# Mutating a minibinder against a Waddlia DUF192 protein

The binder covered a surface of mixed character on the DUF192 domain-containing protein of Waddlia chondrophila: a patch of aromatic and aliphatic side chains, a pair of prolines, two acidic residues and several arginines. The binder itself was a 77-residue minibinder that met this surface mainly with two helices. None of the designs described here was made or assayed, so every structure and every effect on binding is a prediction.

Target sequence, possibly one domain of the protein: MLRFFLCFFYPFVLFAKTIPITIETADTDEKRIWGLMGRDRLPKNHGMLFIYDKQRYLSVWMFNTRIDLSAAFIDNKGIITEIRQLQAYPEIMDPDRPVLSLNDLRLYPPQDPIVLFFRKKRATSLHQVRYVLEMQMGWFKKHGIRPGDRLQWNPGENKATIQLQKRTKRDILSPKGE

Starting binder: DESSIEELFKMLREIYRNSGDYFLFSLYYVILKRELKKAEDDDDDSEEIEDKRKQLREIYEEFEREGRFAGSDEEEE

Modelled complex:
Amino acid sequence: MLRFFLCFFYPFVLFAKTIPITIETADTDEKRIWGLMGRDRLPKNHGMLFIYDKQRYLSVWMFNTRIDLSAAFIDNKGIITEIRQLQAYPEIMDPDRPVLSLNDLRLYPPQDPIVLFFRKKRATSLHQVRYVLEMQMGWFKKHGIRPGDRLQWNPGENKATIQLQKRTKRDILSPKGE
Amino acid sequence: DESSIEELFKMLREIYRNSGDYFLFSLYYVILKRELKKAEDDDDDSEEIEDKRKQLREIYEEFEREGRFAGSDEEEE
């Protein structure tokens, strides 16, 4: 009997939630190509925002990247259209050809099996988007961020917020199985 | 250096002729642009550098003209 009372009570409650983040911005070709290469970790609630001048289908890859990432693809209205998981493969890089700067990419010709490995595993957006937000893998899931949520960022700032689409509490009280 | 620049031109021509892969082309194109800018800033032979800039513009324009990237503006991280 008490369980019926709680079920009726919670379907009317909607939560709106914002998650603050700090960011590095990549708004030049060089910054976008380099991305998060060479990083061993990211600070808590920190990522990189890749910025393009117009909407397009975007690809990201994990060449010379040592941390597992998640990428949120974001349209020109700030709406997250999809979130992709980006596994790192630092063991695939050739230790005799270290990449310490952008110019070292020339040590890897376009037909190199290592280049082709990462090119094959690139993530391409399903929609035209204008931004990519890369966070440490699991960060979006930990904060309950899903497609449809909104990035809010003022150009030139090193911080942003993610506004979650309103949720009902029904899922919290419902025993939806496992 | 000039040997690095010639090597990058070879890579770009290979991508263009063999695969037409816009994702890889964009990557090495950016690197080559940087190298030519460095050579210009070093006040090297400006006639030779300008000839190489002309070559790069011609390769880029030919790649653009073929229309391989209509809806394929791919970017790397």
């Amino acid at each position: 009997m008490l369980r019926f009372f709680l079920c009726f009570f919670y379907p009317f409650v909607l939560f709106a939630k914002t998650i603050p983040i700090t960011i590095e911005t990549a708004d030049t070709d060089e910054k976008r190509i380099w991305g998060l290469m060479g990083r061993d970790r990211l600070p808590k609630n920190h990522g990189m925002l890749f910025i393009y001048d117009k909407q397009r289908y975007l690809s990201v890859w994990m060449f010379n990247t040592r941390i597992d990432l998640s990428a949120a693809f974001i349209d020109n209205k700030g709406i997250i259209t999809e979130i992709r998981q980006l596994q790192a493969y630092p063991e695939i890089m050739d230790p005799d050809r270290p990449v310490l700067s952008l110019n070292d990419l020339r040590l890897y010709p376009p037909q190199d099996p290592i280049v082709l490995f990462f090119r094959k595993k690139r993530a391409t957006s399903l929609h035209q988007v204008r931004y990519v937000l890369e966070m440490q893998m699991g960060w979006f899931k930990k904060h309950g961020i899903r497609p449809g949520d909104r990035l809010q960022w003022n150009p030139g700032e090193n911080k942003a917020t993610i506004q979650l689409q309103k949720r009902t509490k029904r899922d919290i009280l419902s025993p939806k199985g496992e | 250096d000039e040997s690095s620049i010639e090597e990058l031109f070879k890579m770009l021509r290979e991508i263009y002729r063999n695969s037409g892969d816009y994702f890889l082309f964009s990557l090495y194109y950016v690197i080559l642009k940087r190298e030519l800018k460095k050579a210009e800033d070093d006040d090297d032979d400006s006639e030779e550098i300008e000839d190489k800039r002309k070559q790069l513009r011609e390769i880029y324009e030919e790649f653009e003209r073929e229309g391989r990237f209509a809806g394929s503006d791919e970017e790397e991280e």

At the outset, the binder's first helix lay against target Arg106, Pro109 and Pro110. Its second helix ran from target Trp61 past Ile33 and Leu105 to Asp29 and Glu30, and the loop between the helices met target Arg119. A script chose the mutations, and each mutant was built on and compared with the baseline, the best design up to that point.

## L27F

L27F was predicted to be beneficial and became the baseline. Binder Leu27, in the second helix, had packed against target Ile33 and Trp61. Phenylalanine kept both partners and also reached target Leu105, with a shift in the pose. The larger ring probably covered more of this hydrophobic patch than leucine could.

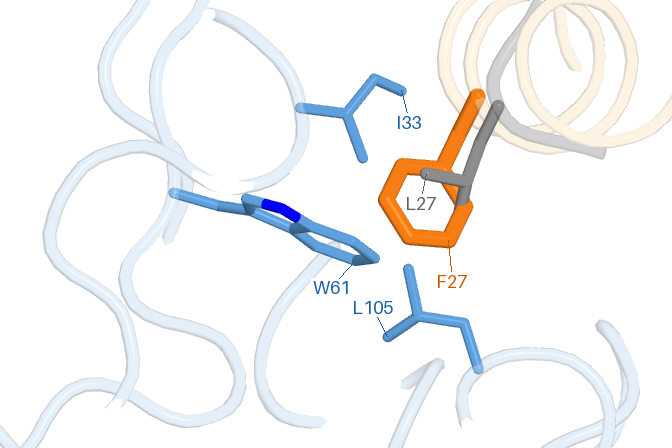
L27F with target Ile33, Trp61 and Leu105, with the old side chain in gray, the new one in orange and target residues in blue, as in the other close-ups. Each close-up shows one of several predicted models, with close polar atoms joined by dashes; the description keeps to bonds found in a majority of the models.

## V30Y

The V30Y mutant was inferior by the score and was dropped. Binder Val30, about a turn further along the helix, rested on target Asp29 and Ile33, and tyrosine touched the same two residues. The added bulk found no new partner, although the contacts alone did not explain why it did worse.

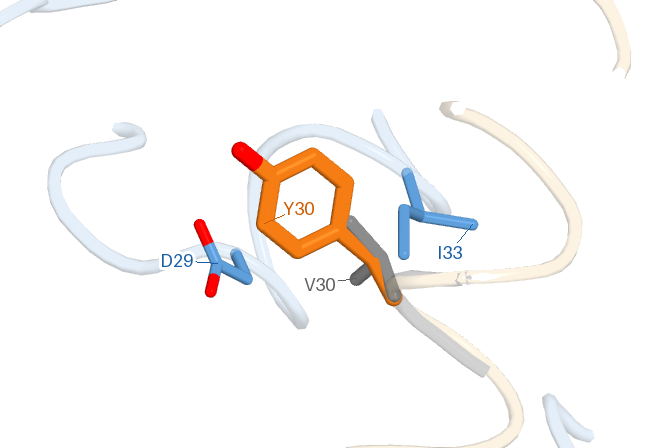
V30Y beside target Asp29 and Ile33.

## D21F/R34E/E76R

Together, D21F/R34E/E76R were predicted to be deleterious, and the baseline stood. In the loop between the helices, binder Phe21 still lay against target Arg119 but could not form the salt bridge that Asp21 had made. Binder Arg34 had only grazed target Glu30; glutamate there packed on target Leu102 but put a negative charge close to Glu30. Position 76, in the binder's tail, had no stable contact before or after.

The pose shifted, and binder Glu35 gained a salt bridge to target Arg106. The lost ion pair and the new repulsion were both plausible costs, but this mutant could not separate them.

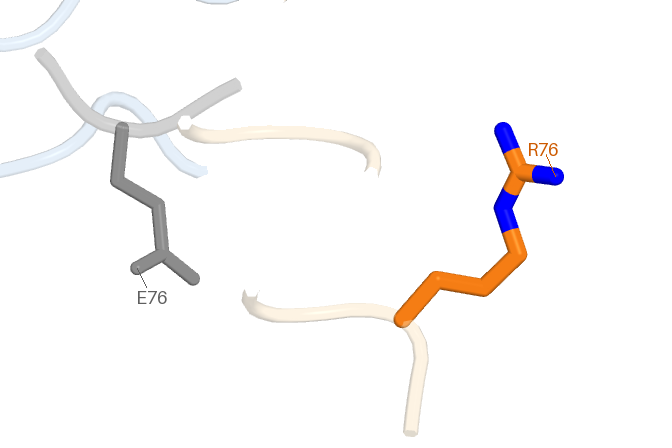
E76R, with the old binder laid onto the new pose and no target residue near enough to draw.

## F23L

By the score, F23L was inferior, so phenylalanine stayed. Binder Phe23, early in the second helix, packed against target Ser59, Trp61 and Arg122, as did leucine. The pose moved, adding links from binder Tyr22 and Glu64 to target Arg56 and from binder Glu35 to target Arg106, without making up the difference. A flat aromatic face may suit a site between a tryptophan and an arginine better than a branched aliphatic group does.

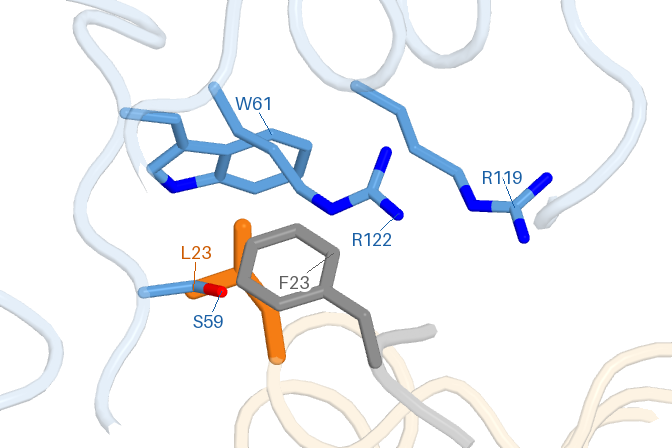
F23L among target Ser59, Trp61, Arg119 and Arg122.

## D21V/F27V/V30I

The combination D21V/F27V/V30I was predicted to be strongly deleterious and was discarded. The mutant could not be placed on the target with confidence, so there were no new contacts to read. It had removed the charge that paired binder Asp21 with target Arg119, shrunk the ring that spanned target Ile33, Trp61 and Leu105, and enlarged the side chain facing target Asp29 and Ile33. Any of these could have contributed.

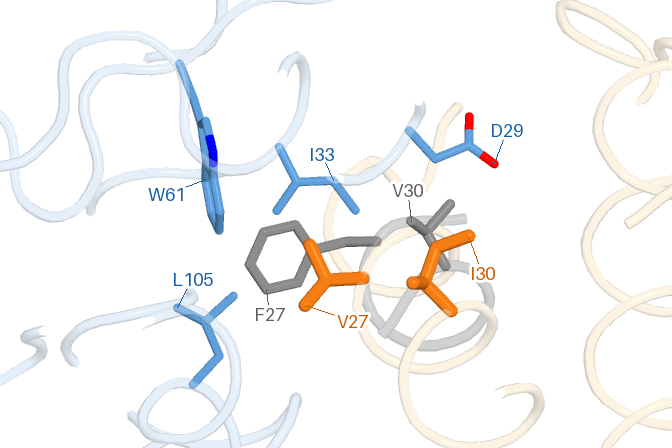
F27V/V30I, with target Asp29, Ile33, Trp61 and Leu105.

## G67D

G67D proved inferior by the score and was not kept. Neither glycine nor aspartate at this binder loop position held a lasting contact with the target, yet the pose changed. Binder Asp21 traded its salt bridge with target Arg119 for one with Arg122, binder Phe23 left target Arg122 and gained Ile33, and binder Tyr22 came to rest on target Arg56. The effect was presumably indirect, perhaps because glycine allows backbone shapes that other residues adopt less easily.

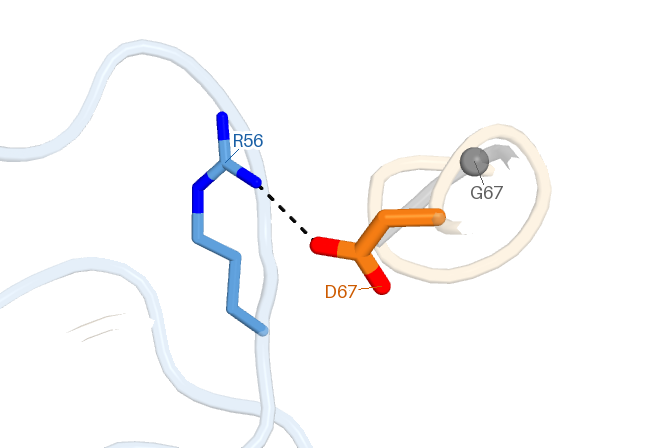
G67D near target Arg56, with the old binder superposed on the new pose.

## F23P

The prediction for F23P was deleterious, leaving the baseline unchanged. Proline touched target Ser59, Val60 and Trp61 but lost the phenylalanine's contact with Arg122. In the shifted pose, binder Leu24 also came away from target Arg119, while new salt bridges formed to target Arg56, Arg106 and Arg122. Both leucine and proline had now fallen short at binder position 23, which suggested that the aromatic ring mattered.

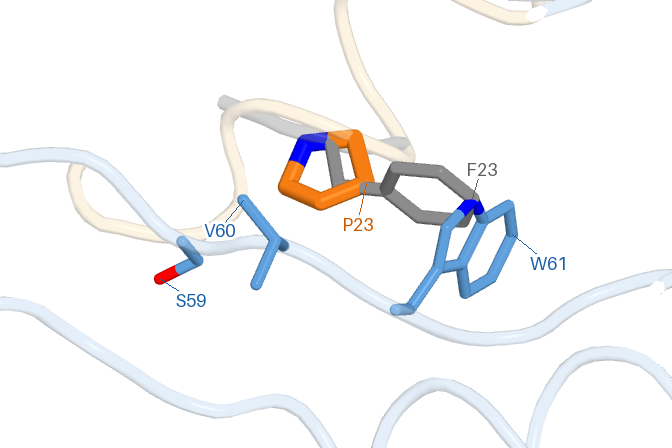
F23P against target Ser59, Val60 and Trp61, with the old binder overlaid on the new pose.

## E35D

Shortening the acid with E35D gave a mutant that was inferior by the score, and it was set aside. Binder Glu35, in the second helix, had only brushed target Asn103. Aspartate formed a salt bridge with target Arg106, and binder Leu8 gained packing on that arginine too. These apparent gains did not account for the result, a reminder that an extra ion pair need not improve a design.

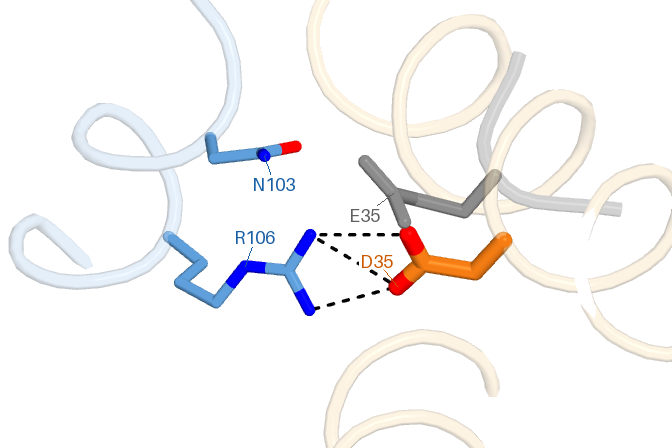
E35D with target Asn103 and Arg106.

## D21E

D21E was predicted to be deleterious, and aspartate was retained. The longer acid kept the packing and salt bridge with target Arg119 and added a bridge to target Arg122. The pose also shifted, bringing binder Tyr22 to target Arg56 and binder Ile31 and Glu35 to target Arg106. Glutamate may have paid for its greater flexibility or for that shift; in any case, keeping the charge was not enough.

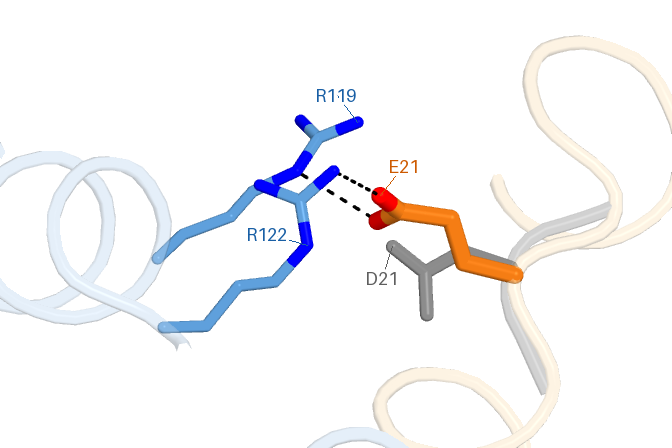
D21E with target Arg119 and Arg122, the old binder being laid onto the new pose.

## K33R

With K33R the design was inferior by the score, so lysine remained. Binder Lys33, in the second helix, formed a salt bridge with target Asp29, and arginine formed one as well. Nothing in the contacts distinguished the two.

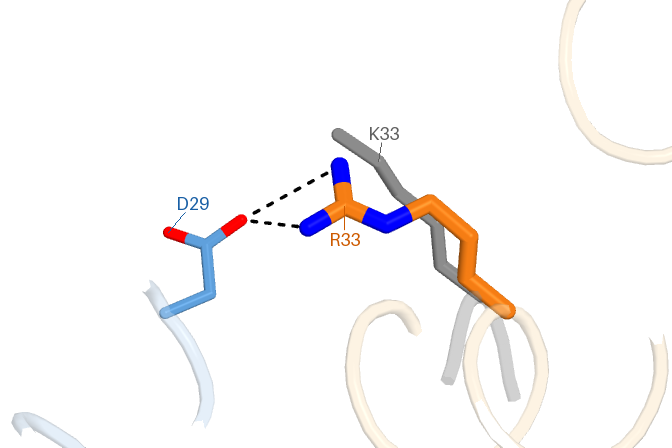
K33R facing target Asp29.

## I31A

I31A was predicted to be beneficial and was carried forward. Binder Ile31 had packed against target Leu105, whereas alanine made only light contact with Leu105 and Leu102. As the pose adjusted, binder Phe27 reached target Met37, binder Leu8 packed on target Arg106, and binder Glu35 on target Asn103. The smaller side chain, which also favors helix formation, probably let the second helix seat better, with the gains appearing at other positions.

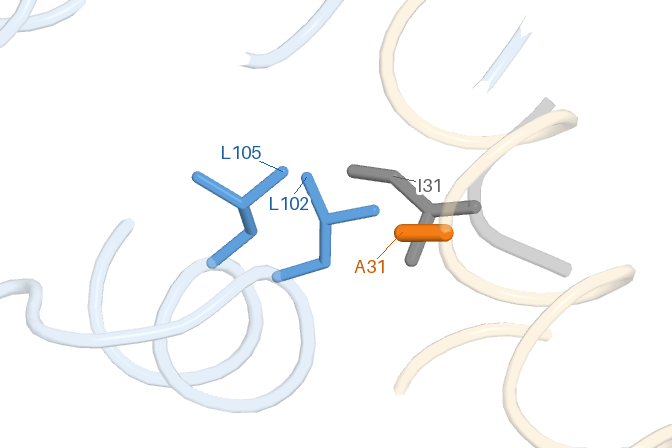
I31A beside target Leu102 and Leu105.

## M11Y/S26D/E74R

The triple mutant M11Y/S26D/E74R was superior by the score, and all three mutations entered the baseline. In the binder's first helix, Tyr11 preserved the methionine's packing on target Arg106, Pro109 and Pro110 and added a hydrogen bond to the backbone of Arg106. Aromatic rings commonly stack well on prolines, and tyrosine also brings a hydroxyl.

Binder position 26 only skimmed target Ile33 as either serine or aspartate, and tail position 74 swapped a faint contact with target Arg122 for one with Tyr57. The tyrosine made the most visible change, but no mutant isolated it, so the credit belonged to the set.

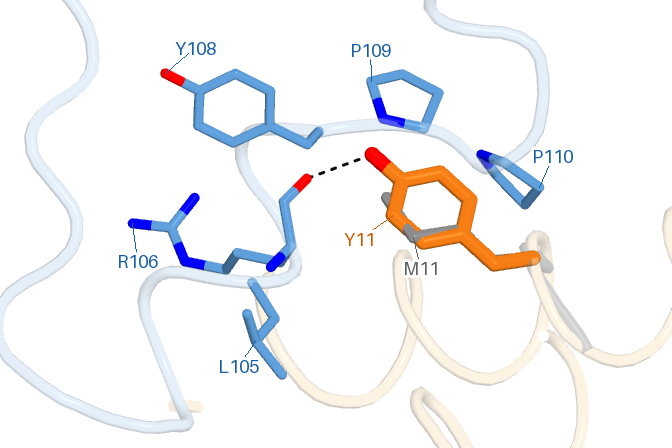
M11Y with target Leu105, Arg106, Tyr108, Pro109 and Pro110.

## I15V

Trimming a methyl group with I15V was predicted to be deleterious, and the baseline held. Binder Ile15, a turn beyond Tyr11, packed against target Pro110. Valine still touched the proline, but the pose shifted, and the shorter side chain may have covered the ring less well.

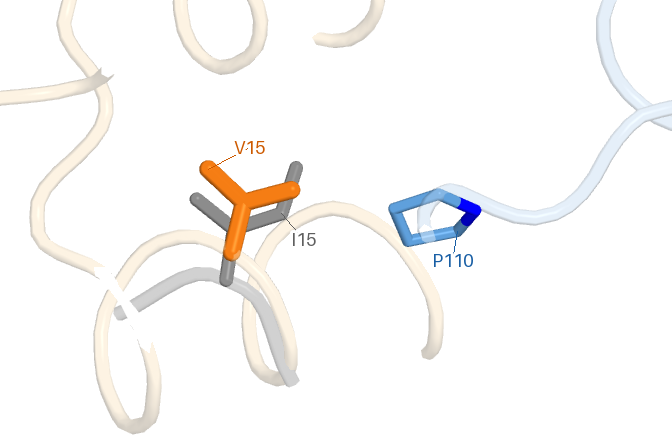
I15V against target Pro110.

## R34Q

R34Q was predicted to be about neutral and was not adopted. In this baseline, binder Arg34 packed on target Glu30 and Leu102 and formed a salt bridge with Glu30. Glutamine kept the packing without the bridge, which suggested that this ion pair contributed little.

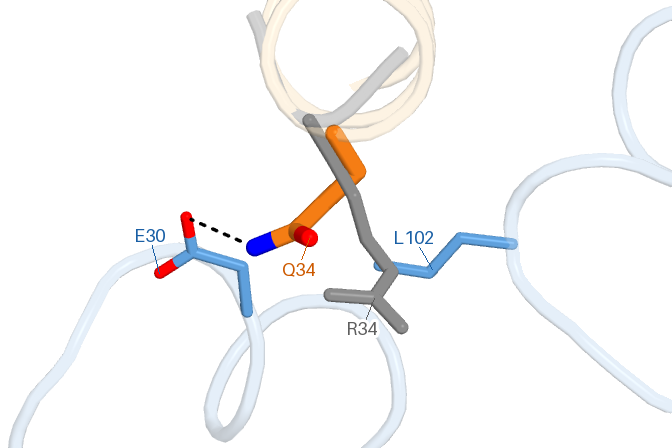
R34Q with target Glu30 and Leu102.

## K33I

The K33I mutant was far inferior by the score and was rejected. Isoleucine could not replace the salt bridge from binder Lys33 to target Asp29, and no reliable binding pose emerged. A hydrophobic, β-branched residue was probably a poor neighbor for that carboxylate. Charge could not be the whole story, however, since arginine had also done worse than lysine, by a smaller margin.

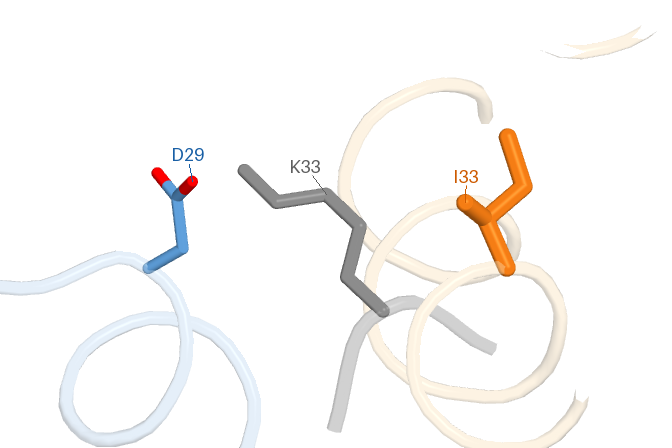
K33I, with target Asp29.

## A31G/K33S/E76A

A31G/K33S/E76A was predicted to be strongly deleterious, and none of its mutations was kept. Binder Ala31 had packed on target Leu105 in this baseline, Lys33 had paired with target Asp29, and Glu76 had lightly touched target Arg122 and Thr124. None of the replacements held a stable contact, and binder Glu7 lost its salt bridge to target Arg106. Glycine and serine may also have weakened the helix. The result was consistent with a role for binder Lys33, though the blame could not be apportioned.

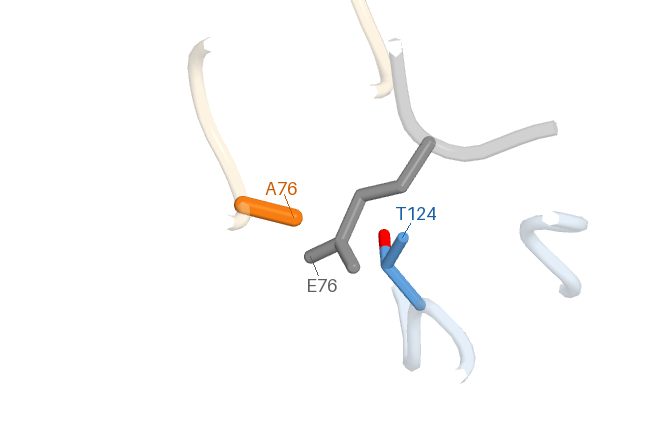
E76A near target Thr124, with the old binder superposed on the new pose.

## What this target wants from a binder

The best design carried M11Y/S26D/L27F/I31A/E74R. It was far superior to the start by the score, and its interface was predicted with confidence.

Final binder: DESSIEELFKYLREIYRNSGDYFLFDFYYVALKRELKKAEDDDDDSEEIEDKRKQLREIYEEFEREGRFAGSDREEE

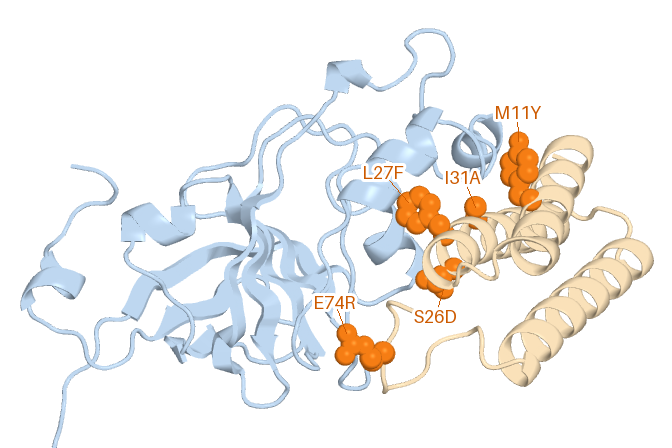
The final complex, with the target in pale blue, the binder in pale orange and the side chains that differ from the start as orange spheres.

The predictions favored a hydrophobic center built on two binder phenylalanines: Phe23 against target Ser59, Trp61, Arg119 and Arg122, and Phe27 against target Ile33, Trp61, Phe63 and Leu105. Nearby they favored small side chains, with valine over tyrosine at binder position 30 and alanine over isoleucine at 31. Over target Pro110, they preferred binder Ile15 to valine, and accepted Tyr11 as part of a beneficial set. Binder Leu24, on target Trp61, Val115 and Arg119, and Tyr28, hydrogen-bonded to the backbone of target Tyr108, also contributed contacts but were never varied.

Among the charges, the predictions favored binder Asp21 opposite target Arg119 and Lys33 opposite target Asp29, each over its like-charged substitute. Binder position 35 did better as glutamate than as aspartate, while 34 took arginine or glutamine about equally. They argued against replacing the central rings with smaller groups, removing the charge at binder position 33, or exchanging binder Gly67 for aspartate. Extra salt bridges to the target's arginines were a poor guide, since they appeared repeatedly in mutants that were inferior by the score.